# Mutating a nanobody against a bacterial mRNA interferase

The starting design is a 122-residue nanobody that meets its target, a bacterial mRNA interferase, with all three CDR loops and part of its framework.

Target: MELNRGDIVIVNLYPKKGDEVGKIRPAVIISGNDENSILDTVILLPFSTDLLDDMFPYRLRIEKRDNLKENSDILINQIRTLSKTRIKEKIAKLSNEEYDLVIQALCKNFQ

Starting design: QVQLQESGGGLVQPGGSLRLSCAASGFTFNIAFMYWVRQAPGEGREWVSVILVFEGKPYYADSVKGRFTIARDNVKNTLYLLMDSLKSDDTAVYYCAAFEVPADGGSLRVHWGQGTQVTVSS

Structure prediction before any mutation:
Amino acid sequence: MELNRGDIVIVNLYPKKGDEVGKIRPAVIISGNDENSILDTVILLPFSTDLLDDMFPYRLRIEKRDNLKENSDILINQIRTLSKTRIKEKIAKLSNEEYDLVIQALCKNFQ
Amino acid sequence: QVQLQESGGGLVQPGGSLRLSCAASGFTFNIAFMYWVRQAPGEGREWVSVILVFEGKPYYADSVKGRFTIARDNVKNTLYLLMDSLKSDDTAVYYCAAFEVPADGGSLRVHWGQGTQVTVSS
């Protein structure tokens, strides 16, 4: 599966130890296209449908689109590196403008 | 272990230029991006510019767009900030930072340099 920055994907998230039941969640790939083509992993941010207003830069609101059926908050402070094998499917994509806002939120969050 | 060392700060007149350098060592593929943050006296930190390490794509805060350029030298493993058309409100300590996202779910880490002073004054 080809994975590009800004792709919204379904991923299987679970703790590394203790094997909490796998949590299937939408997430957005933030790692670059060259990195995604070469490495076995991607860097991504999970979503939440438990919306909280006015949480920038900790959360970034995006509207439903394509196969992302619910408005969602991107959880900026929950950045993760995951194996590509944990990605189930692509369901949507951020616009370039939305991706740029994610990068700005990361910069603000970790300044 | 990632280590960052800034240099190139100094005193410059308005309209002048400076090039900041950040020598990096101990880099791994877990570093997602590198960035410059500044802190003016009595103020909070303000991100200035970021570069995605692997892809090399730059981003800028609105306050510096068109005046500042971020670049990375892969041979020297050095991050640069080229600052043109400097204004008095660019006066700050400038910090280099590297954002590490561990592959195995380890703790997120931001590595910081010690900072370099930029003073824009007539």
């Amino acid at each position: 599966m080809e994975l590009n920055r800004g792709d919204i994907v379904i991923v299987n998230l679970y703790p590394k130890k203790g094997d909490e039941v796998g949590k299937i969640r939408p997430a957005v790939i933030i790692s670059g296209n060259d990195e995604n083509s070469i490495l076995d992993t991607v860097i991504l941010l999970p979503f939440s449908t438990d919306l909280l207003d006015d949480m920038f830069p900790y959360r970034l609101r995006i509207e439903k689109r394509d196969n992302l059926k619910e408005n969602s908050d991107i959880l900026i402070n929950q950045i993760r590196t995951l194996s590509k094998t944990r990605i189930k499917e692509k369901i949507a994509k951020l616009s370039n403008e939305e991706y740029d806002l994610v990068i700005q939120a990361l910069c603000k969050n970790f300044q | 272990q990632v280590q960052l060392q800034e240099s190139g700060g100094g005193l410059v007149q308005p309209g002048g230029s400076l090039r900041l350098s950040c020598a990096a060592s101990g880099f791994t593929f877990n570093i997602a991006f590198m960035y410059w943050v500044r802190q003016a006296p009595g103020e909070g930190r303000e991100w200035v510019s970021v570069i995605l390490v692997f892809e090399g794509k730059p981003y800028y805060a609105d306050s510096v767009k068109g005046r500042f350029t971020i670049a990375r030298d892969n041979v020297k493993n050095t991050l640069y900030l080229l600052m043109d058309s400097l204004k008095s409100d660019d006066t700050a300590v400038y910090y280099c930072a590297a954002f590490e996202v561990p592959a195995d779910g380890g703790s997120l880490r931001v590595h910081w340099g010690q900072g370099t002073q930029v003073t824009v004054s007539s």

Numbering is sequential along each chain, not an antibody scheme. The binder's framework surrounds target Q111, CDR1 touches target L106 and F110, CDR2 reaches target R5, E35 and I103, and CDR3 covers target I79 to T81 and F110.

All structures and outcomes here are computed, not measured. Each trial mutates the incumbent, the best design so far.

## Trial 1: L52Q/D104E

In CDR2, L52 only grazes target Y99 and I103, while CDR3's D104 has no lasting contact. What do glutamine and glutamate do here?

Prediction: The pair comes out ahead and becomes the incumbent. Q52 hydrogen-bonds to target Y99 and the I30 backbone. E104 touches target L82, hydrogen-bonds to the S83 backbone and forms a salt bridge with R86. Either mutation could explain the gain.

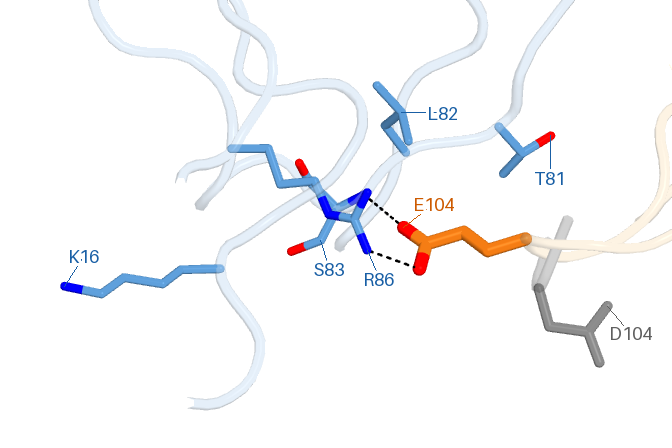
D104E near target T81, L82, S83 and R86, with the old side chain gray, the new one orange and target residues blue. Dashes in these pictures mark polar contacts in a single prediction; the text counts only contacts that most of the models share.

## Trial 2: E55D/A103I

CDR2's E55 forms a salt bridge with target R5, touches G32 and hydrogen-bonds to the N33 backbone. CDR3's A103 has no steady partner. What if the first shortens and the second grows?

Prediction: Predicted affinity rises, and both mutations stay. D55 keeps the bridge and meets target D34, while binder I103 rests against target T81. The extra buried surface may help, though neither change is isolated.

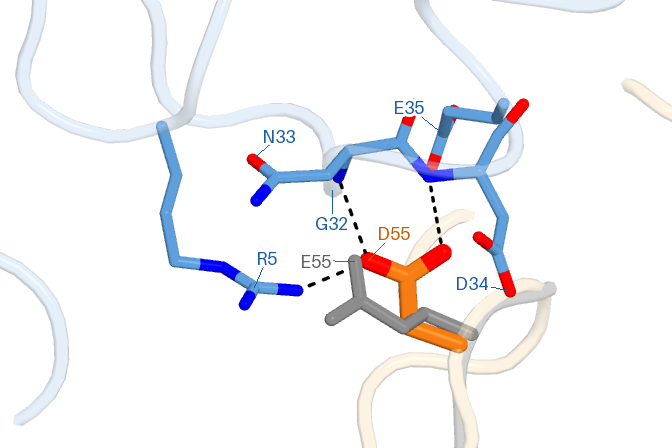
E55D beside target R5, G32, N33 and D34.

## Trial 3: P102G

P102, in CDR3, only brushes target T81. Does trading rigid proline for flexible glycine matter?

Prediction: The result is about level, so the incumbent stands. Glycine makes the same faint contact, suggesting that the ring contributes little.

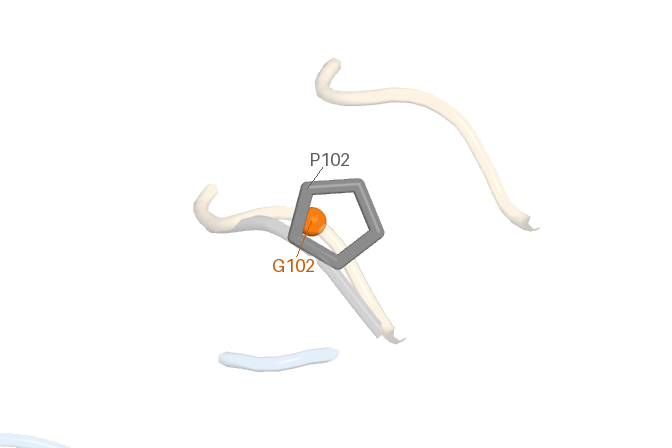
P102G, with no target residue close enough to draw.

## Trial 4: A32K

CDR1's A32 scarcely reaches target I43. How does a long, positive lysine fare?

Prediction: It is predicted to bind better and is carried forward. K32 lies against target I43 and forms a salt bridge with E35. That apparently outweighs losing D55's bridge to target R5 and F33's contact with target I103.

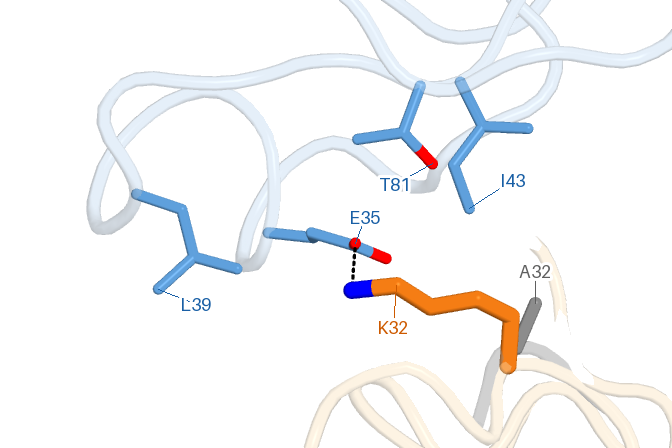
A32K among target E35, L39, I43 and T81.

## Trial 5: F99L

CDR3's F99 sits against target I79, L106 and F110. What happens with the smaller leucine?

Prediction: Leucine comes out ahead and joins the incumbent. It touches only target F110, but binder Y35 gains contact with that ring, and binder R45 and W47 with target Q111. Less bulk may let these residues settle closer.

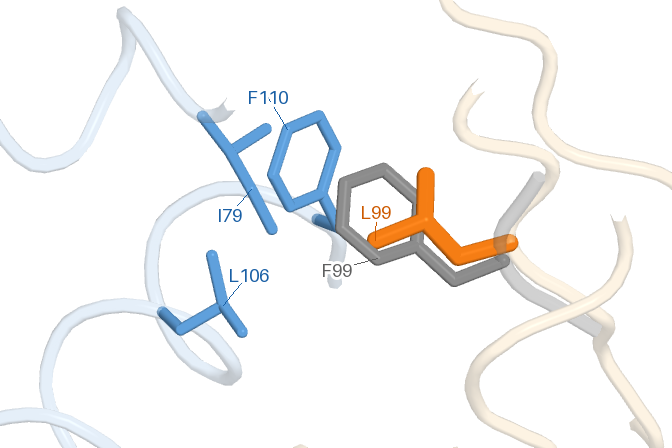
F99L facing target I79, L106 and F110.

## Trial 6: D55G/I103A

Binder D55 now touches target G32 and D34, and binder I103 touches target T41 and T81. What does trimming both do?

Prediction: Predicted affinity falls, and the pair is dropped. G55 has no lasting contact, A103 only skims target T81, and binder F54 leaves target D34, I38 and L39. New contacts from binder K57 and Y59 to target D100 apparently cannot compensate.

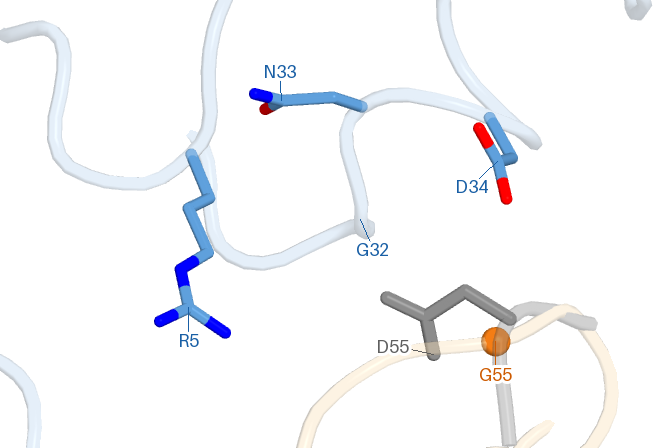
D55G near target R5, G32, N33 and D34.

## Trial 7: K32Y/Q52G

Binder K32 pairs with target E35 and touches I43, while binder Q52 hydrogen-bonds to target I30 and Y99. How do tyrosine and glycine compare?

Prediction: They come out far behind. Y32 still touches target I43 but lacks the charge for a salt bridge, and G52 loses the hydrogen bonds. Binder F54 also leaves target D34, I38 and L39. Any of these losses could contribute.

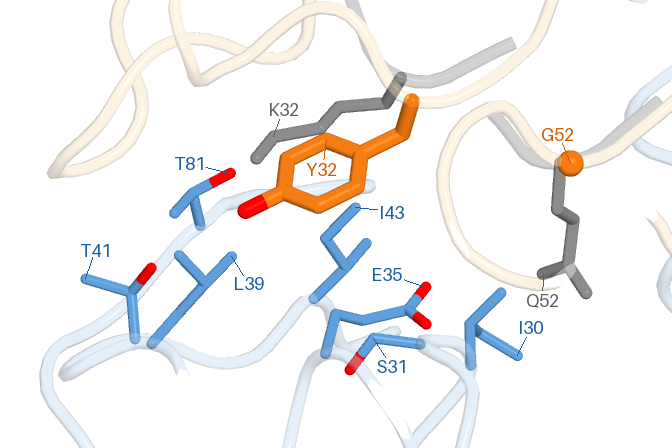
K32Y/Q52G with target I30, E35, L39 and I43.

## Trial 8: K32A

Binder K32 engages target E35 and I43. What follows from restoring alanine there alone?

Prediction: The design is predicted to bind worse, so lysine stays. The salt bridge disappears and contact with target I43 fades, although binder F33 picks up target I30 and I103. As in trial 4, lysine's charge and reach seem useful.

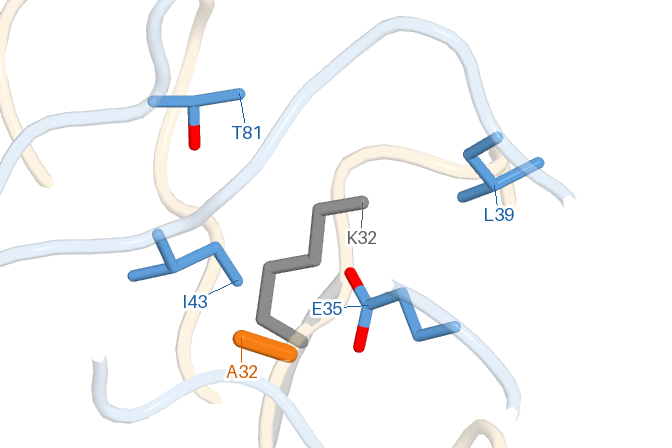
K32A beside target E35, L39, I43 and T81.

## Trial 9: D55I/Y59K

In CDR2, D55 meets target G32 and D34, and Y59 lies against target Y99 and I103. What do isoleucine and lysine bring?

Prediction: Predicted affinity falls sharply. The binder cannot be placed reliably on the target, so there are no new contacts to explain the result.

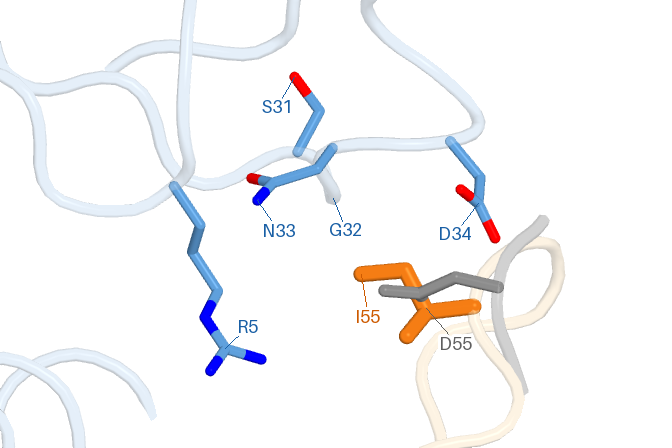
D55I with target R5, G32, N33 and D34.

## Trial 10: Y35K

CDR1's Y35 rests on target F110 and hydrogen-bonds to its backbone. What changes with lysine?

Prediction: The mutant comes out far behind. K35 hydrogen-bonds to the backbone of target C107 and N109 instead, and binder V37 and W47 lose hold of target Q111. The tyrosine probably helps seat this end of the target against the framework.

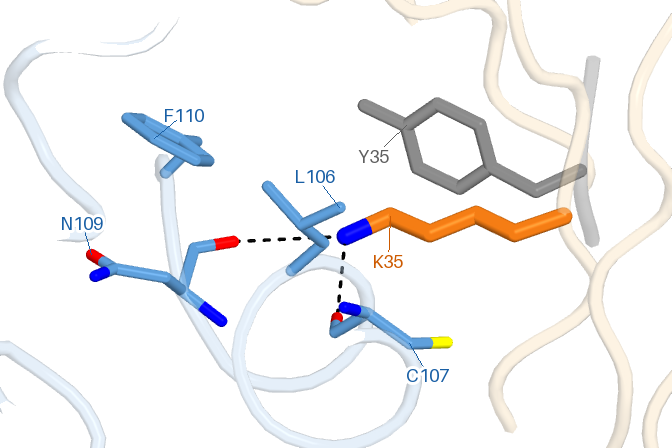
Y35K near target L106, C107, N109 and F110.

## Trial 11: Y59W/V101T

Binder Y59 touches target Y99 and I103. CDR3's V101 touches target I79 and R80, and its backbone hydrogen-bonds to T81. How do a larger ring and a polar threonine fare?

Prediction: The pair is predicted to bind worse. W59 adds a hydrogen bond to target D100, and T101 bonds to target T81 but loses R80. Among other shifts, binder Q52 trades target Y99 for R5. The new polar contacts may not repay those disturbed.

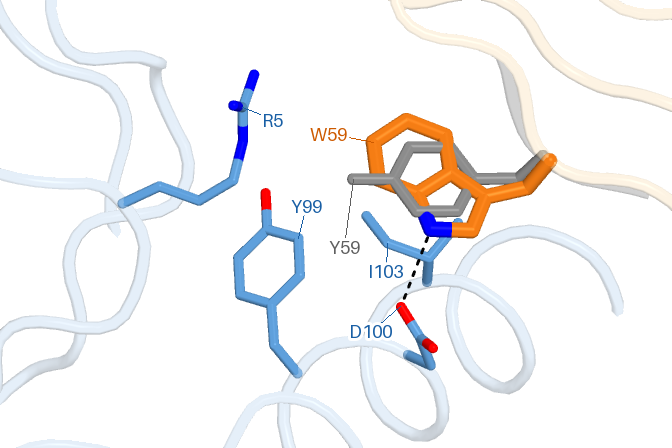
Y59W among target R5, Y99, D100 and I103.

## Trial 12: I103Q

Binder I103 leans on target T41 and T81. What if it becomes polar glutamine?

Prediction: Predicted affinity is essentially unchanged, and isoleucine stays. Q103 reaches the same threonines, suggesting that this spot does not require a hydrophobic side chain.

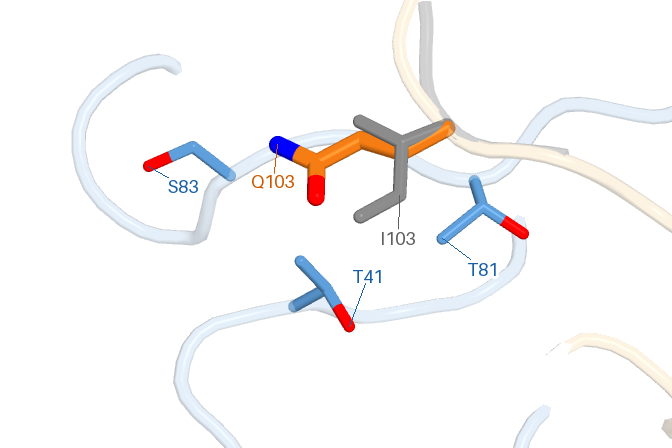
I103Q beside target T41, T81 and S83.

## Trial 13: Y35A/E104D

Binder Y35 holds target F110. Binder E104 pairs backbones with target T81, touches L82 and bridges to R86. What does shortening both do?

Prediction: This design comes out behind. A35 still touches target F110 but loses the hydrogen bond, and D104 keeps target T81 and R86 but not L82. Binder V37 and R45 also lose contacts with target Q111, which may again reflect the missing tyrosine.

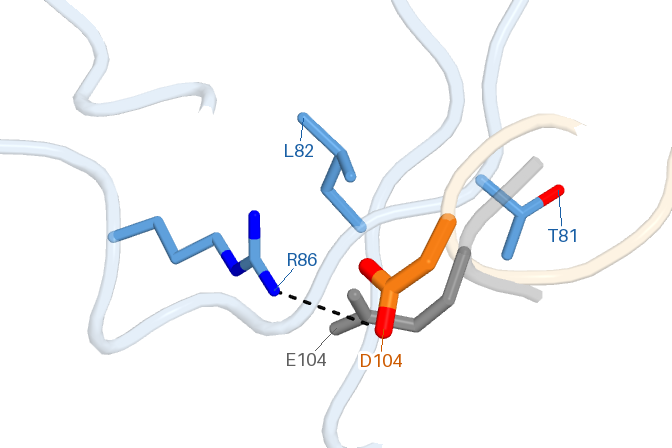
E104D near target T81, L82 and R86.

## Trial 14: F33I/D55L

CDR1's F33 contacts target L106, and binder D55 contacts target G32 and D34. How do branched hydrophobic replacements compare?

Prediction: They are predicted to bind far worse. I33 loses target L106 and only grazes I79, while L55 sits against the acidic target D34. Lost packing, mismatched polarity or both could be responsible.

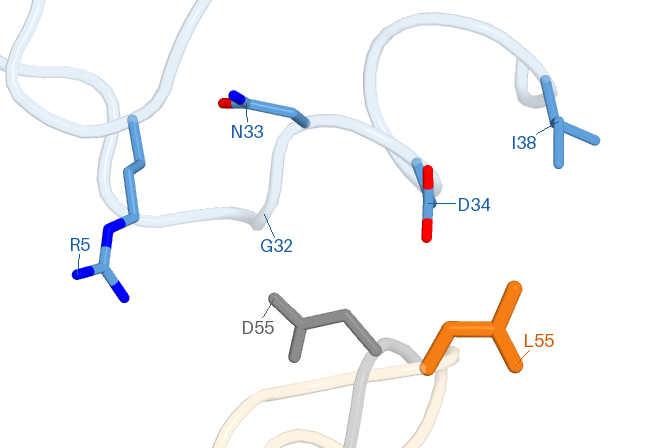
D55L with target R5, G32, D34 and I38.

## Trial 15: P102G

Binder P102 still makes only faint contact with target T81. What does glycine do now that the binder carries K32 and L99?

Prediction: It roughly ties with the incumbent, and proline stays. G102 is just as peripheral, which probably explains the tolerance.

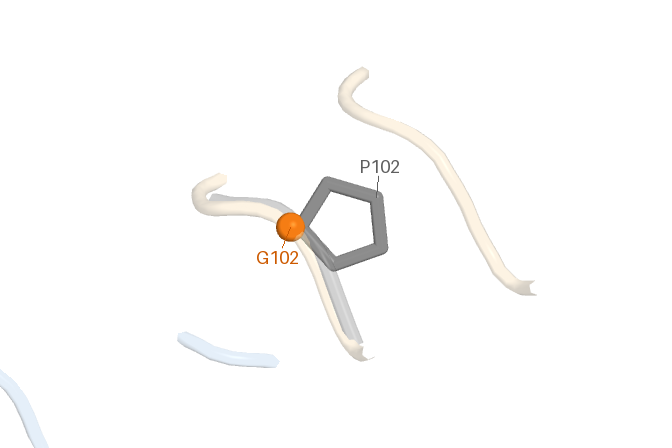
P102G, with no target residue near enough to appear.

## Trial 16: F33G

Binder F33 rests against target L106. What happens without its side chain?

Prediction: Predicted affinity falls steeply. G33 makes no lasting contact, and in CDR3, I103 loses target T41 while E104 loses its backbone bond to target T81. The ring may support that loop as well as touching the target.

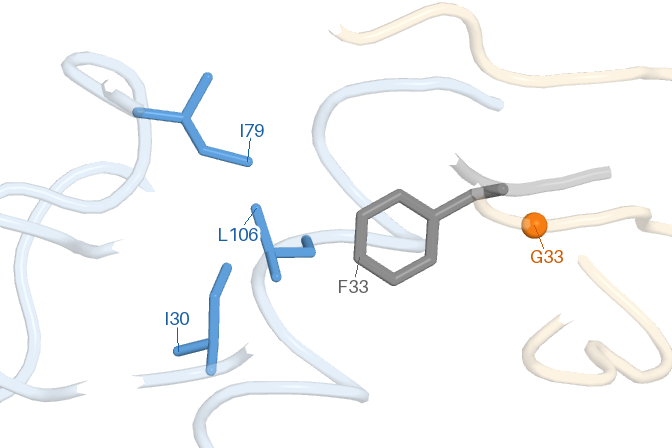
F33G facing target I30, I79 and L106.

## The overall best: A32K/L52Q/E55D/F99L/A103I/D104E

The design from trial 5 is the best overall. It is predicted to bind far better than the start, with a confidently modelled interface.

Final design: QVQLQESGGGLVQPGGSLRLSCAASGFTFNIKFMYWVRQAPGEGREWVSVIQVFDGKPYYADSVKGRFTIARDNVKNTLYLLMDSLKSDDTAVYYCAALEVPIEGGSLRVHWGQGTQVTVSS

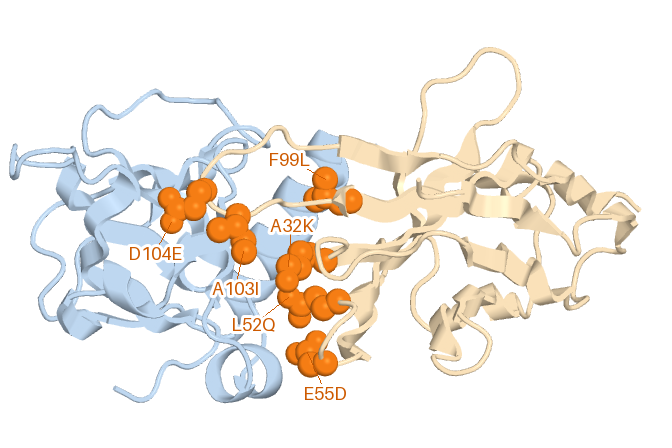
The final complex, with the target pale blue, the binder pale orange and side chains that differ from the start as orange spheres.

## What this target wants from a binder

The predictions favor aromatic binder residues F33 and Y35 against target L106 and F110, with framework V37, R45, W47 and W112 around target Q111. At binder position 99, leucine is favored over phenylalanine, so more bulk does not always help.

Around this core, they favor matched polar partners. The clearest is binder K32 opposite target E35. Binder Q52 at target I30 and Y99, and binder E104 at target R86, have support only from combined mutations. So do aspartate at binder position 55 and a side chain larger than alanine at 103, where isoleucine and glutamine fare alike. Position 102 accepts proline or glycine.

The predictions argue against removing the binder's rings at 33 and 35 or its lysine at 32. Designs with glycine or a hydrophobic residue at 55, or with replacements for Y59 or V101, also fall behind, though none of those changes is tested alone.